Side-chain substitutions in a nanobody directed at a clostridial prephenate dehydrogenase

The site on prephenate dehydrogenase from Clostridia posed a problem of mixed chemistry: a binder had to cover a largely nonpolar stretch of helix and loop while accommodating the charged side chains around it.

Target sequence, possibly a single domain of the enzyme: MLRTPKDTFHLKGHSTYLYELICTVPDRPGSIALITGLLGEEEINISDLEILRIREGEGGTIRLGFKTEREVERAFQVLCKADIAVKRRR

Starting nanobody (VHH): QVQLQESGGGLVQAGGSLRLSCAASGRNPRFSIMGWFRQAPGKEREFVAAVYRIGNYTYYADSVKGRFTISRDNAKNTVFLQMNSLKPEDTAVYYCAGSKRFSLLLTEDKFDYWGKGTQVTVSS

Modelled complex:
Amino acid sequence: MLRTPKDTFHLKGHSTYLYELICTVPDRPGSIALITGLLGEEEINISDLEILRIREGEGGTIRLGFKTEREVERAFQVLCKADIAVKRRR
Amino acid sequence: QVQLQESGGGLVQAGGSLRLSCAASGRNPRFSIMGWFRQAPGKEREFVAAVYRIGNYTYYADSVKGRFTISRDNAKNTVFLQMNSLKPEDTAVYYCAGSKRFSLLLTEDKFDYWGKGTQVTVSS
């Protein structure tokens, strides 16, 4: 049993980003906006987005963070159905 | 079910312009992606341009960038291709294509709906 009052105060008001997807996106303008728009149409909230790297001619790698396991699993299924290369990181 | 019909093809001199239209009709004619492919005699059908319903993002083959403009009228379920600065190598049958599913891939196999095609001939 671990208890830290200072850490509790810092965590109040927001969640940790425990659930992550790693997506490979084409090296084309608007690819990230299309992916976020697709998830938005499915009413899936993205809590964090980070561009990890860009490889010339191969596209880029982005990390998507989600607050809940349900959200990340739904996002994973939606992205797979859209032919987006995606992996669960966590 | 859903049918795509192209119009606007014809004969034009090099440097000229044409505007192609493609109307979707039938039951539930809304598409996630609409686009254009073309096929010259003796060649494989190739991608020309596409427009996504999401954000109206557009994509073009390198050979037509800066000369062709794709647009869509979602209320009329119609897509347009404005072709400017036409060259003889643009001569082909132009096919309207549509996909009801979202995909980041704009390859021929992702489009399940096709028009019959309209001939565009560019003379020198």
């Amino acid at each position: 049993m671990l208890r830290t009052p200072k850490d509790t105060f810092h965590l109040k008001g927001h969640s940790t980003y425990l659930y992550e997807l790693i997506c490979t996106v084409p090296d084309r303008p608007g690819s990230i906006a299309l992916i976020t728009g697709l998830l938005g149409e499915e009413e899936i909230n993205i809590s964090d987005l980070e561009i990890l790297r860009i490889r010339e001619g191969e596209g880029g790698t982005i990390r998507l963070g989600f607050k809940t396991e349900r959200e990340v699993e739904r996002a994973f299924q939606v992205l797979c159905k859209a032919d987006i290369a995606v992996k669960r990181r966590r | 079910q859903v049918q795509l019909q192209e119009s606007g093809g014809g004969l034009v001199q090099a440097g000229g312009s044409l505007r192609l239209s493609c109307a979707a009709s039938g039951r539930n004619p809304r598409f996630s992606i609409m686009g254009w492919f073309r096929q010259a005699p003796g060649k494989e059908r190739e991608f020309v341009a596409a427009v996504y319903r999401i954000g109206n993002y557009t994509y073009y083959a390198d050979s037509v960038k800066g000369r062709f403009t794709i647009s869509r009228d979602n209320a009329k379920n119609t897509v347009f291709l404005q072709m400017n600065s036409l060259k003889p190598e643009d001569t082909a049958v132009y096919y309207c294509a549509g996909s009801k599913r979202f995909s980041l891939l704009l390859t021929e196999d992702k489009f399940d709906y096709w028009g019959k095609g309209t001939q565009v001939t560019v003379s020198s």

All structures and effects on binding were computed from a model's assessment of the interface, and none was measured. Residues were numbered sequentially along each chain, without an antibody scheme. Each trial was compared with the parent sequence, the best design up to that point, and its substitutions were discarded unless stated otherwise.

Trial 1. Y57K with F102L made predicted binding much weaker. Binder Tyr57 (CDR2) had rested on target Gly30, Ala33 and Leu34, and binder Phe102 (CDR3) on target Leu34, Leu38 and Ala82. The variant could not be placed reliably, perhaps because two rings covering nonpolar surface were removed together.

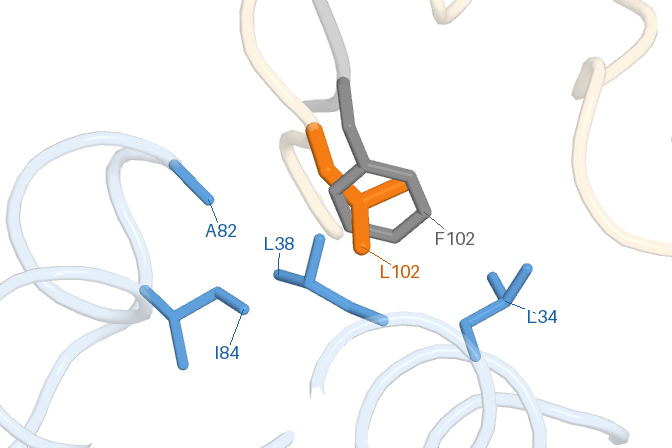
F102L near target Leu34, Leu38, Ala82 and Ile84, with the old side chain gray, the new one orange and target residues blue. In every panel, a dashed line is a polar contact in that particular model; the text counts only contacts that most of the models share.

Trial 2. With I54R and Y57F, predicted binding was weaker. Binder Ile54 (CDR2) had lain along the target helix at Leu34, Gly37, Leu38 and Glu41. Arginine may have suited this mostly nonpolar patch poorly, but no dependable pose emerged, and loss of the Tyr57 hydroxyl could also have contributed.

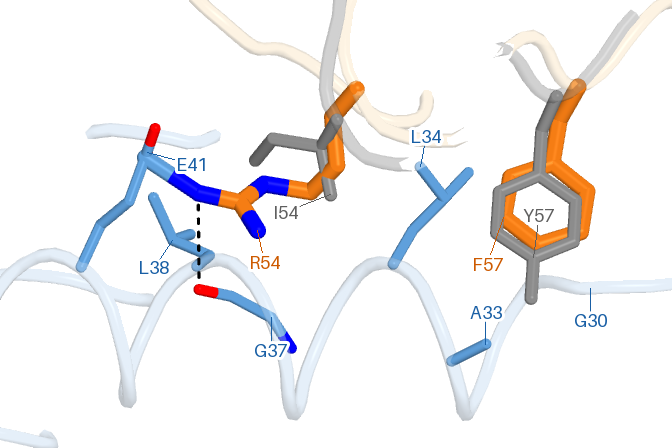
I54R and Y57F beside target Gly30, Ala33, Leu34, Gly37, Leu38 and Glu41.

Trial 3. Y52S and R53K gave much weaker predicted binding. In the parent's CDR2, Tyr52 had touched target Leu34, and Arg53 had formed a salt bridge with target Glu41. The variant's placement was uncertain; since lysine preserved the charge, the missing ring seemed the likelier cause.

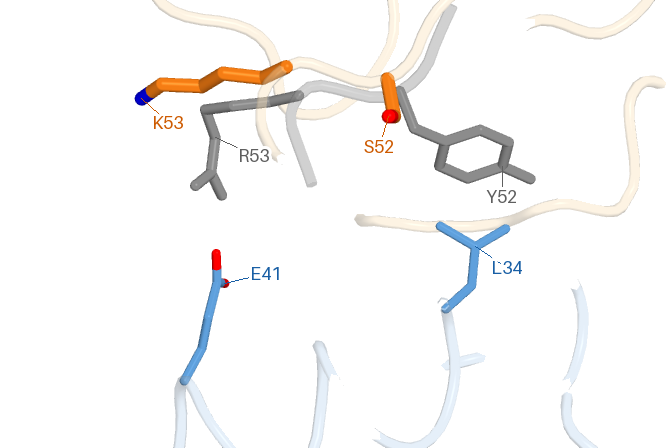
Y52S and R53K overlaid on the parent pose, with target Leu34 and Glu41.

Trial 4. After Y52I and S103F, predicted binding was much weaker. Binder Ser103 (CDR3) had hydrogen-bonded to target Asp83, which a phenylalanine side chain cannot do, and isoleucine replaced the ring that had met target Leu34. No reliable pose was available to distinguish these effects.

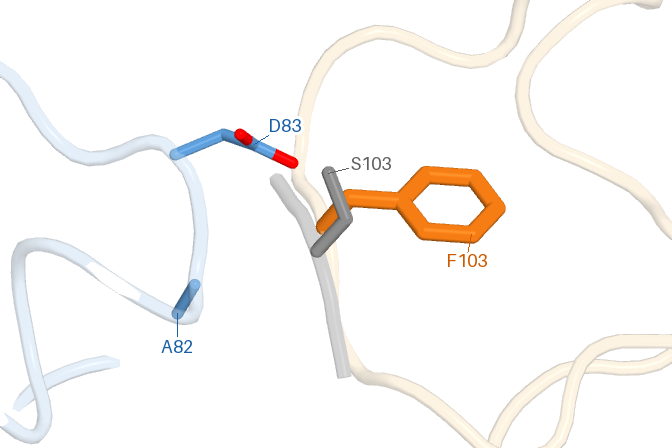
S103F overlaid on the parent pose, with target Ala82 and Asp83.

Trial 5. Y57I with Y59W made predicted binding stronger, and both were carried forward. Like the tyrosine before it, binder Trp59 (CDR2) contacted target Arg28 and Leu34 and hydrogen-bonded to the Pro29 backbone, but it packed against Pro26 instead of Pro29. Binder Ile57 kept target Gly30 and Leu34 while giving up Ala33, and binder Leu104 lost its backbone hydrogen bond to target Arg28. A better nonpolar fit may have outweighed these losses.

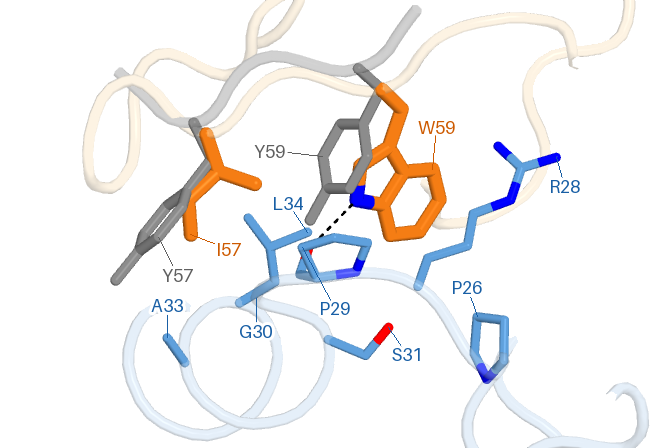
Y59W and Y57I beside target Pro26, Arg28, Pro29, Gly30, Ala33 and Leu34.

Trial 6. S32R and Y52F gave stronger predicted binding and entered the parent sequence. Binder Ser32 (CDR1) had made no lasting contact, whereas Arg32 formed a salt bridge with target Glu41, which binder Arg53 relinquished. Binder Phe52 stayed against target Leu34, suggesting that the tyrosine hydroxyl was dispensable.

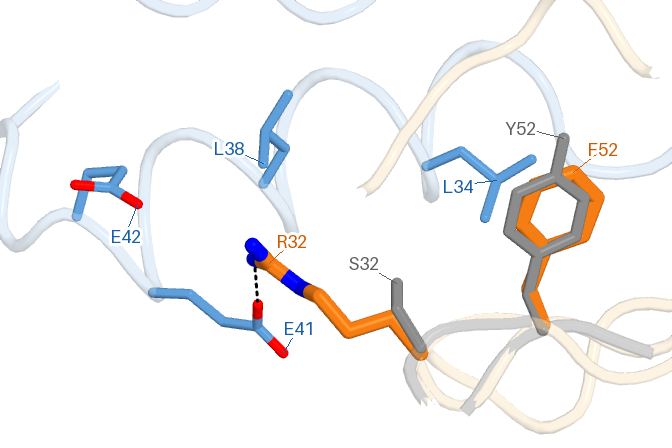
S32R and Y52F with target Leu34, Leu38, Glu41 and Glu42.

Trial 7. With W59Y and F102P, predicted binding was much weaker. Binder Tyr59 retained only target Arg28, losing Pro26, Leu34 and the hydrogen bond to Pro29, while binder Pro102 reached only target Leu38. Tyrosine had made that hydrogen bond in the starting design, so proline may have disturbed the wider interface.

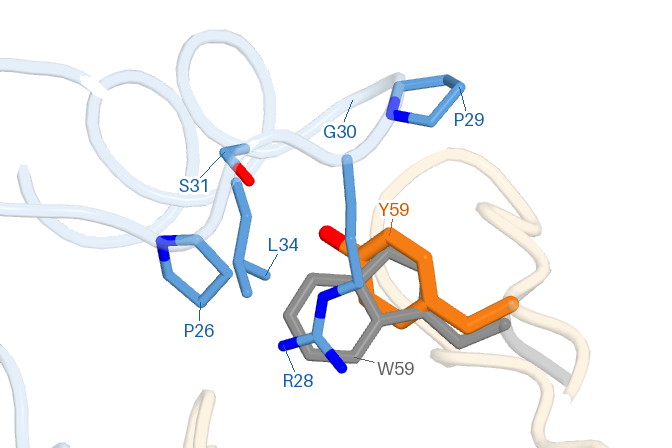
W59Y near target Pro26, Arg28, Pro29 and Leu34.

Trial 8. S103D and L104G left predicted binding much weaker. Binder Leu104 (CDR3) had nestled against target Pro26, Leu34 and Ile84, its backbone hydrogen-bonded to that of Ala82. Glycine removed this side chain, and aspartate probably repelled target Asp83, although the variant's pose was unresolved.

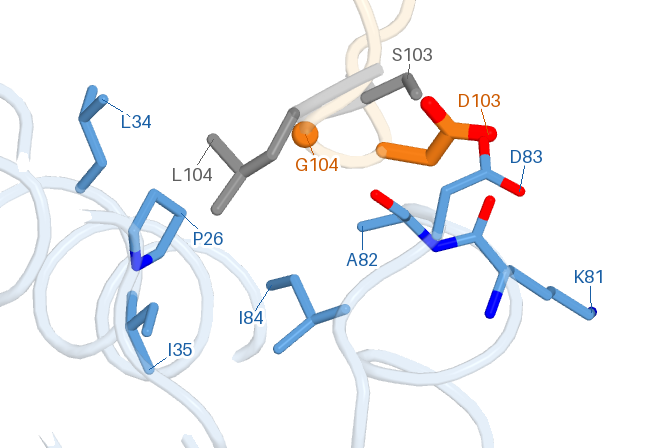
L104G and S103D overlaid on the parent pose, with target Pro26, Leu34, Ala82, Asp83 and Ile84.

Trial 9. I57T plus F102Y produced much weaker predicted binding. Binder Thr57 preserved the contacts with target Gly30 and Leu34. Binder Tyr102 kept target Leu38 and gained packing and a hydrogen bond with Glu41, but left Leu34 and Ala82. Its hydroxyl may have drawn the ring off its nonpolar seat.

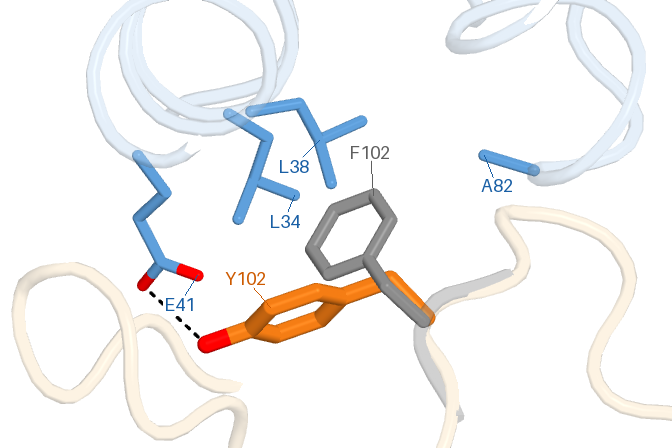
F102Y with target Leu34, Leu38, Glu41 and Ala82.

Trial 10. For F102L and L104S, predicted binding was weaker. Binder Leu102 no longer reached target Ala82. Binder Ser104 kept the backbone hydrogen bond to target Ala82 and added one to the Asp83 backbone, but lost Pro26, Leu34 and Ile84. Neither that bond nor a new contact between binder Ile57 and target Ala33 appeared to repay the lost packing.

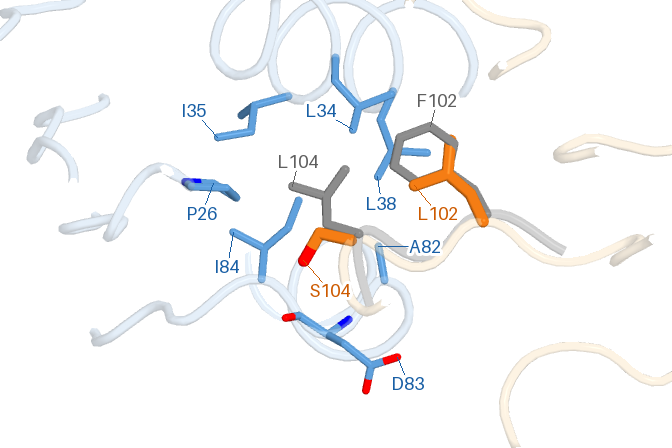
L104S and F102L among target Pro26, Leu34, Leu38, Ala82, Asp83 and Ile84.

Trial 11. I54W with F102V made predicted binding much weaker. Both new side chains touched the same target residues as their predecessors. Elsewhere, binder Trp59 lost target Leu34, and binder Arg53 regained its salt bridge with target Glu41. These contacts did not explain so large a decline.

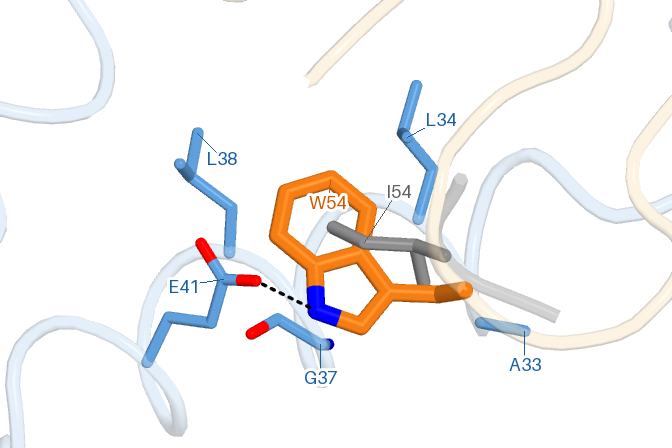
I54W beside target Leu34, Gly37, Leu38 and Glu41.

Trial 12. I54V and W59K gave much weaker predicted binding. The shorter binder Val54 lost target Leu38. Binder Lys59 hydrogen-bonded to the target Pro29 backbone but lacked tryptophan's packing against Pro26, Arg28 and Leu34. Reduced nonpolar coverage probably outweighed the restored salt bridge between binder Arg53 and target Glu41.

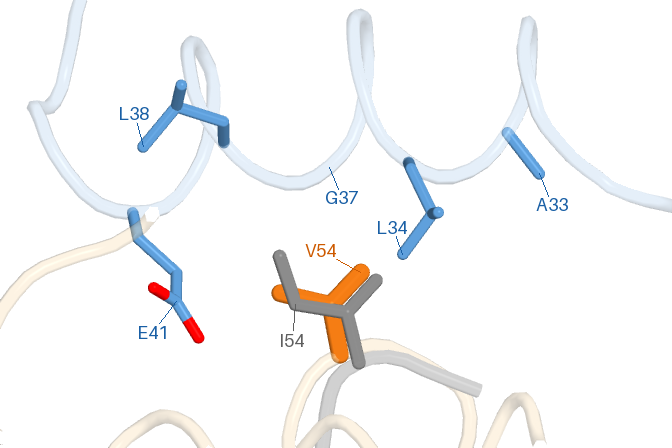
I54V beside target Leu34, Gly37, Leu38 and Glu41.

Trial 13. With F52S and S103N, predicted binding was much weaker. The parent residues had met target Leu34 and Asp83, respectively, and the variant had no well-defined placement. Asparagine can still donate hydrogen bonds, so loss of the ring was the more plausible cause.

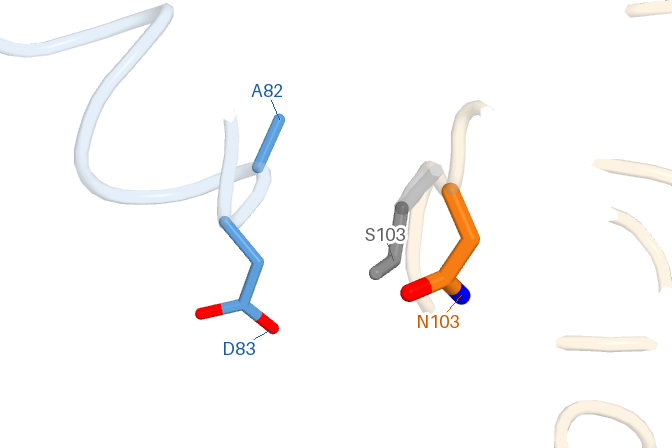
S103N overlaid on the parent pose, with target Ala82 and Asp83.

Trial 14. L105K and K110R yielded stronger predicted binding, and both were retained. In CDR3, Lys105 lay against target Asp83 as leucine had, and Arg110 preserved lysine's salt bridge to it. The unchanged contacts did not explain the gain, though extra positive charge near the carboxylate may have helped.

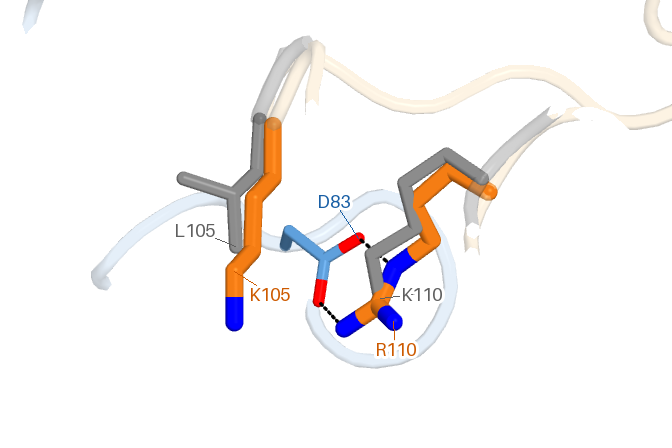
L105K and K110R with target Asp83.

Trial 15. After R32V and R110T, predicted binding was much weaker. In the parent, Arg32 had bridged both target Glu41 and Glu42, and Arg110 had paired with target Asp83; neither replacement held a contact. A new salt bridge from binder Arg101 to Asp83 and packing of binder Leu104 against target Ile35 apparently failed to compensate.

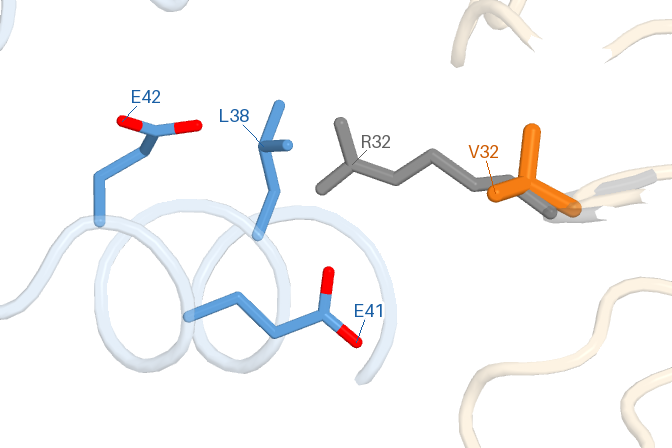
R32V near target Leu38, Glu41 and Glu42.

Trial 16. F52K with W59Y made predicted binding much weaker. Both parent rings had covered target Leu34, and Trp59 had also engaged the adjoining target loop. The variant could not be positioned with confidence, possibly because a charge beside Leu34 was unfavorable and tyrosine offered less surface.

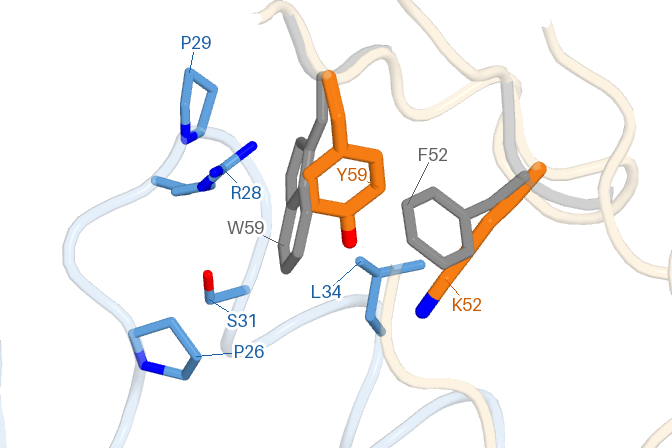
W59Y and F52K overlaid on the parent pose, with target Pro26, Arg28, Pro29 and Leu34.

Trial 17. R32P and F52N resulted in much weaker predicted binding. Proline removed the charge paired with target Glu41 and Glu42, and asparagine replaced the ring on target Leu34 with a polar amide. Either might explain why no reliable pose was found.

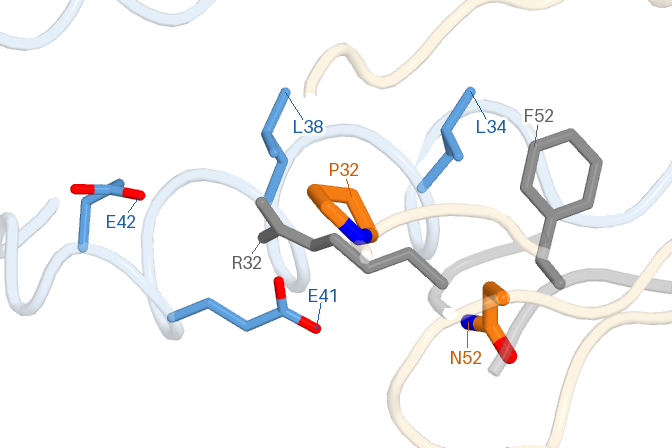
R32P and F52N with target Leu34, Leu38, Glu41 and Glu42.

Trial 18. For F52M and R53M, predicted binding was much weaker, and the pose was uncertain. Binder Arg53 had only grazed target Glu41, whereas binder Phe52 had packed against target Leu34. This suggested that flexible methionine could not stand in for the ring, although the lost charge may also have mattered.

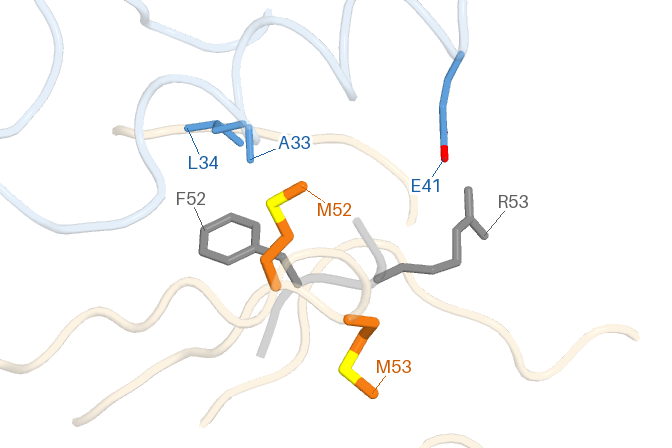
F52M and R53M near target Ala33, Leu34 and Glu41.

The best design came from trial 14 and carried S32R, Y52F, Y57I, Y59W, L105K and K110R. Its predicted binding was much stronger than that of the starting nanobody, and its interface was modelled with confidence.

Final sequence: QVQLQESGGGLVQAGGSLRLSCAASGRNPRFRIMGWFRQAPGKEREFVAAVFRIGNITWYADSVKGRFTISRDNAKNTVFLQMNSLKPEDTAVYYCAGSKRFSLKLTEDRFDYWGKGTQVTVSS

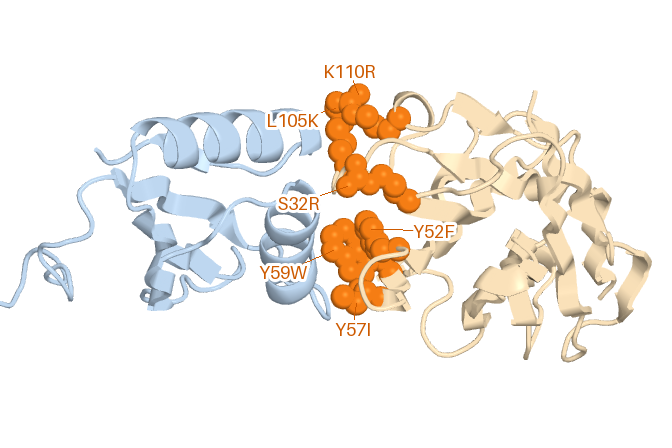
The final complex, with the target pale blue, the binder pale orange and side chains that differ from the start as orange spheres.

Because substitutions were always paired, preferences at single positions remained inferences. The predictions favored a nonpolar cluster around target Leu34: an aromatic ring at binder position 52, isoleucine at 54 and 57, tryptophan at 59, phenylalanine at 102 and leucine at 104. At the rim they favored binder Arg32 facing target Glu41 and Glu42, and the small hydrogen-bond donor Ser103 with basic Lys105 and Arg110 facing target Asp83. They disfavored removing the ring at 52, shrinking, reshaping or charging the cluster's side chains, trading its packing for hydrogen bonds, and stripping positive charge from the rim.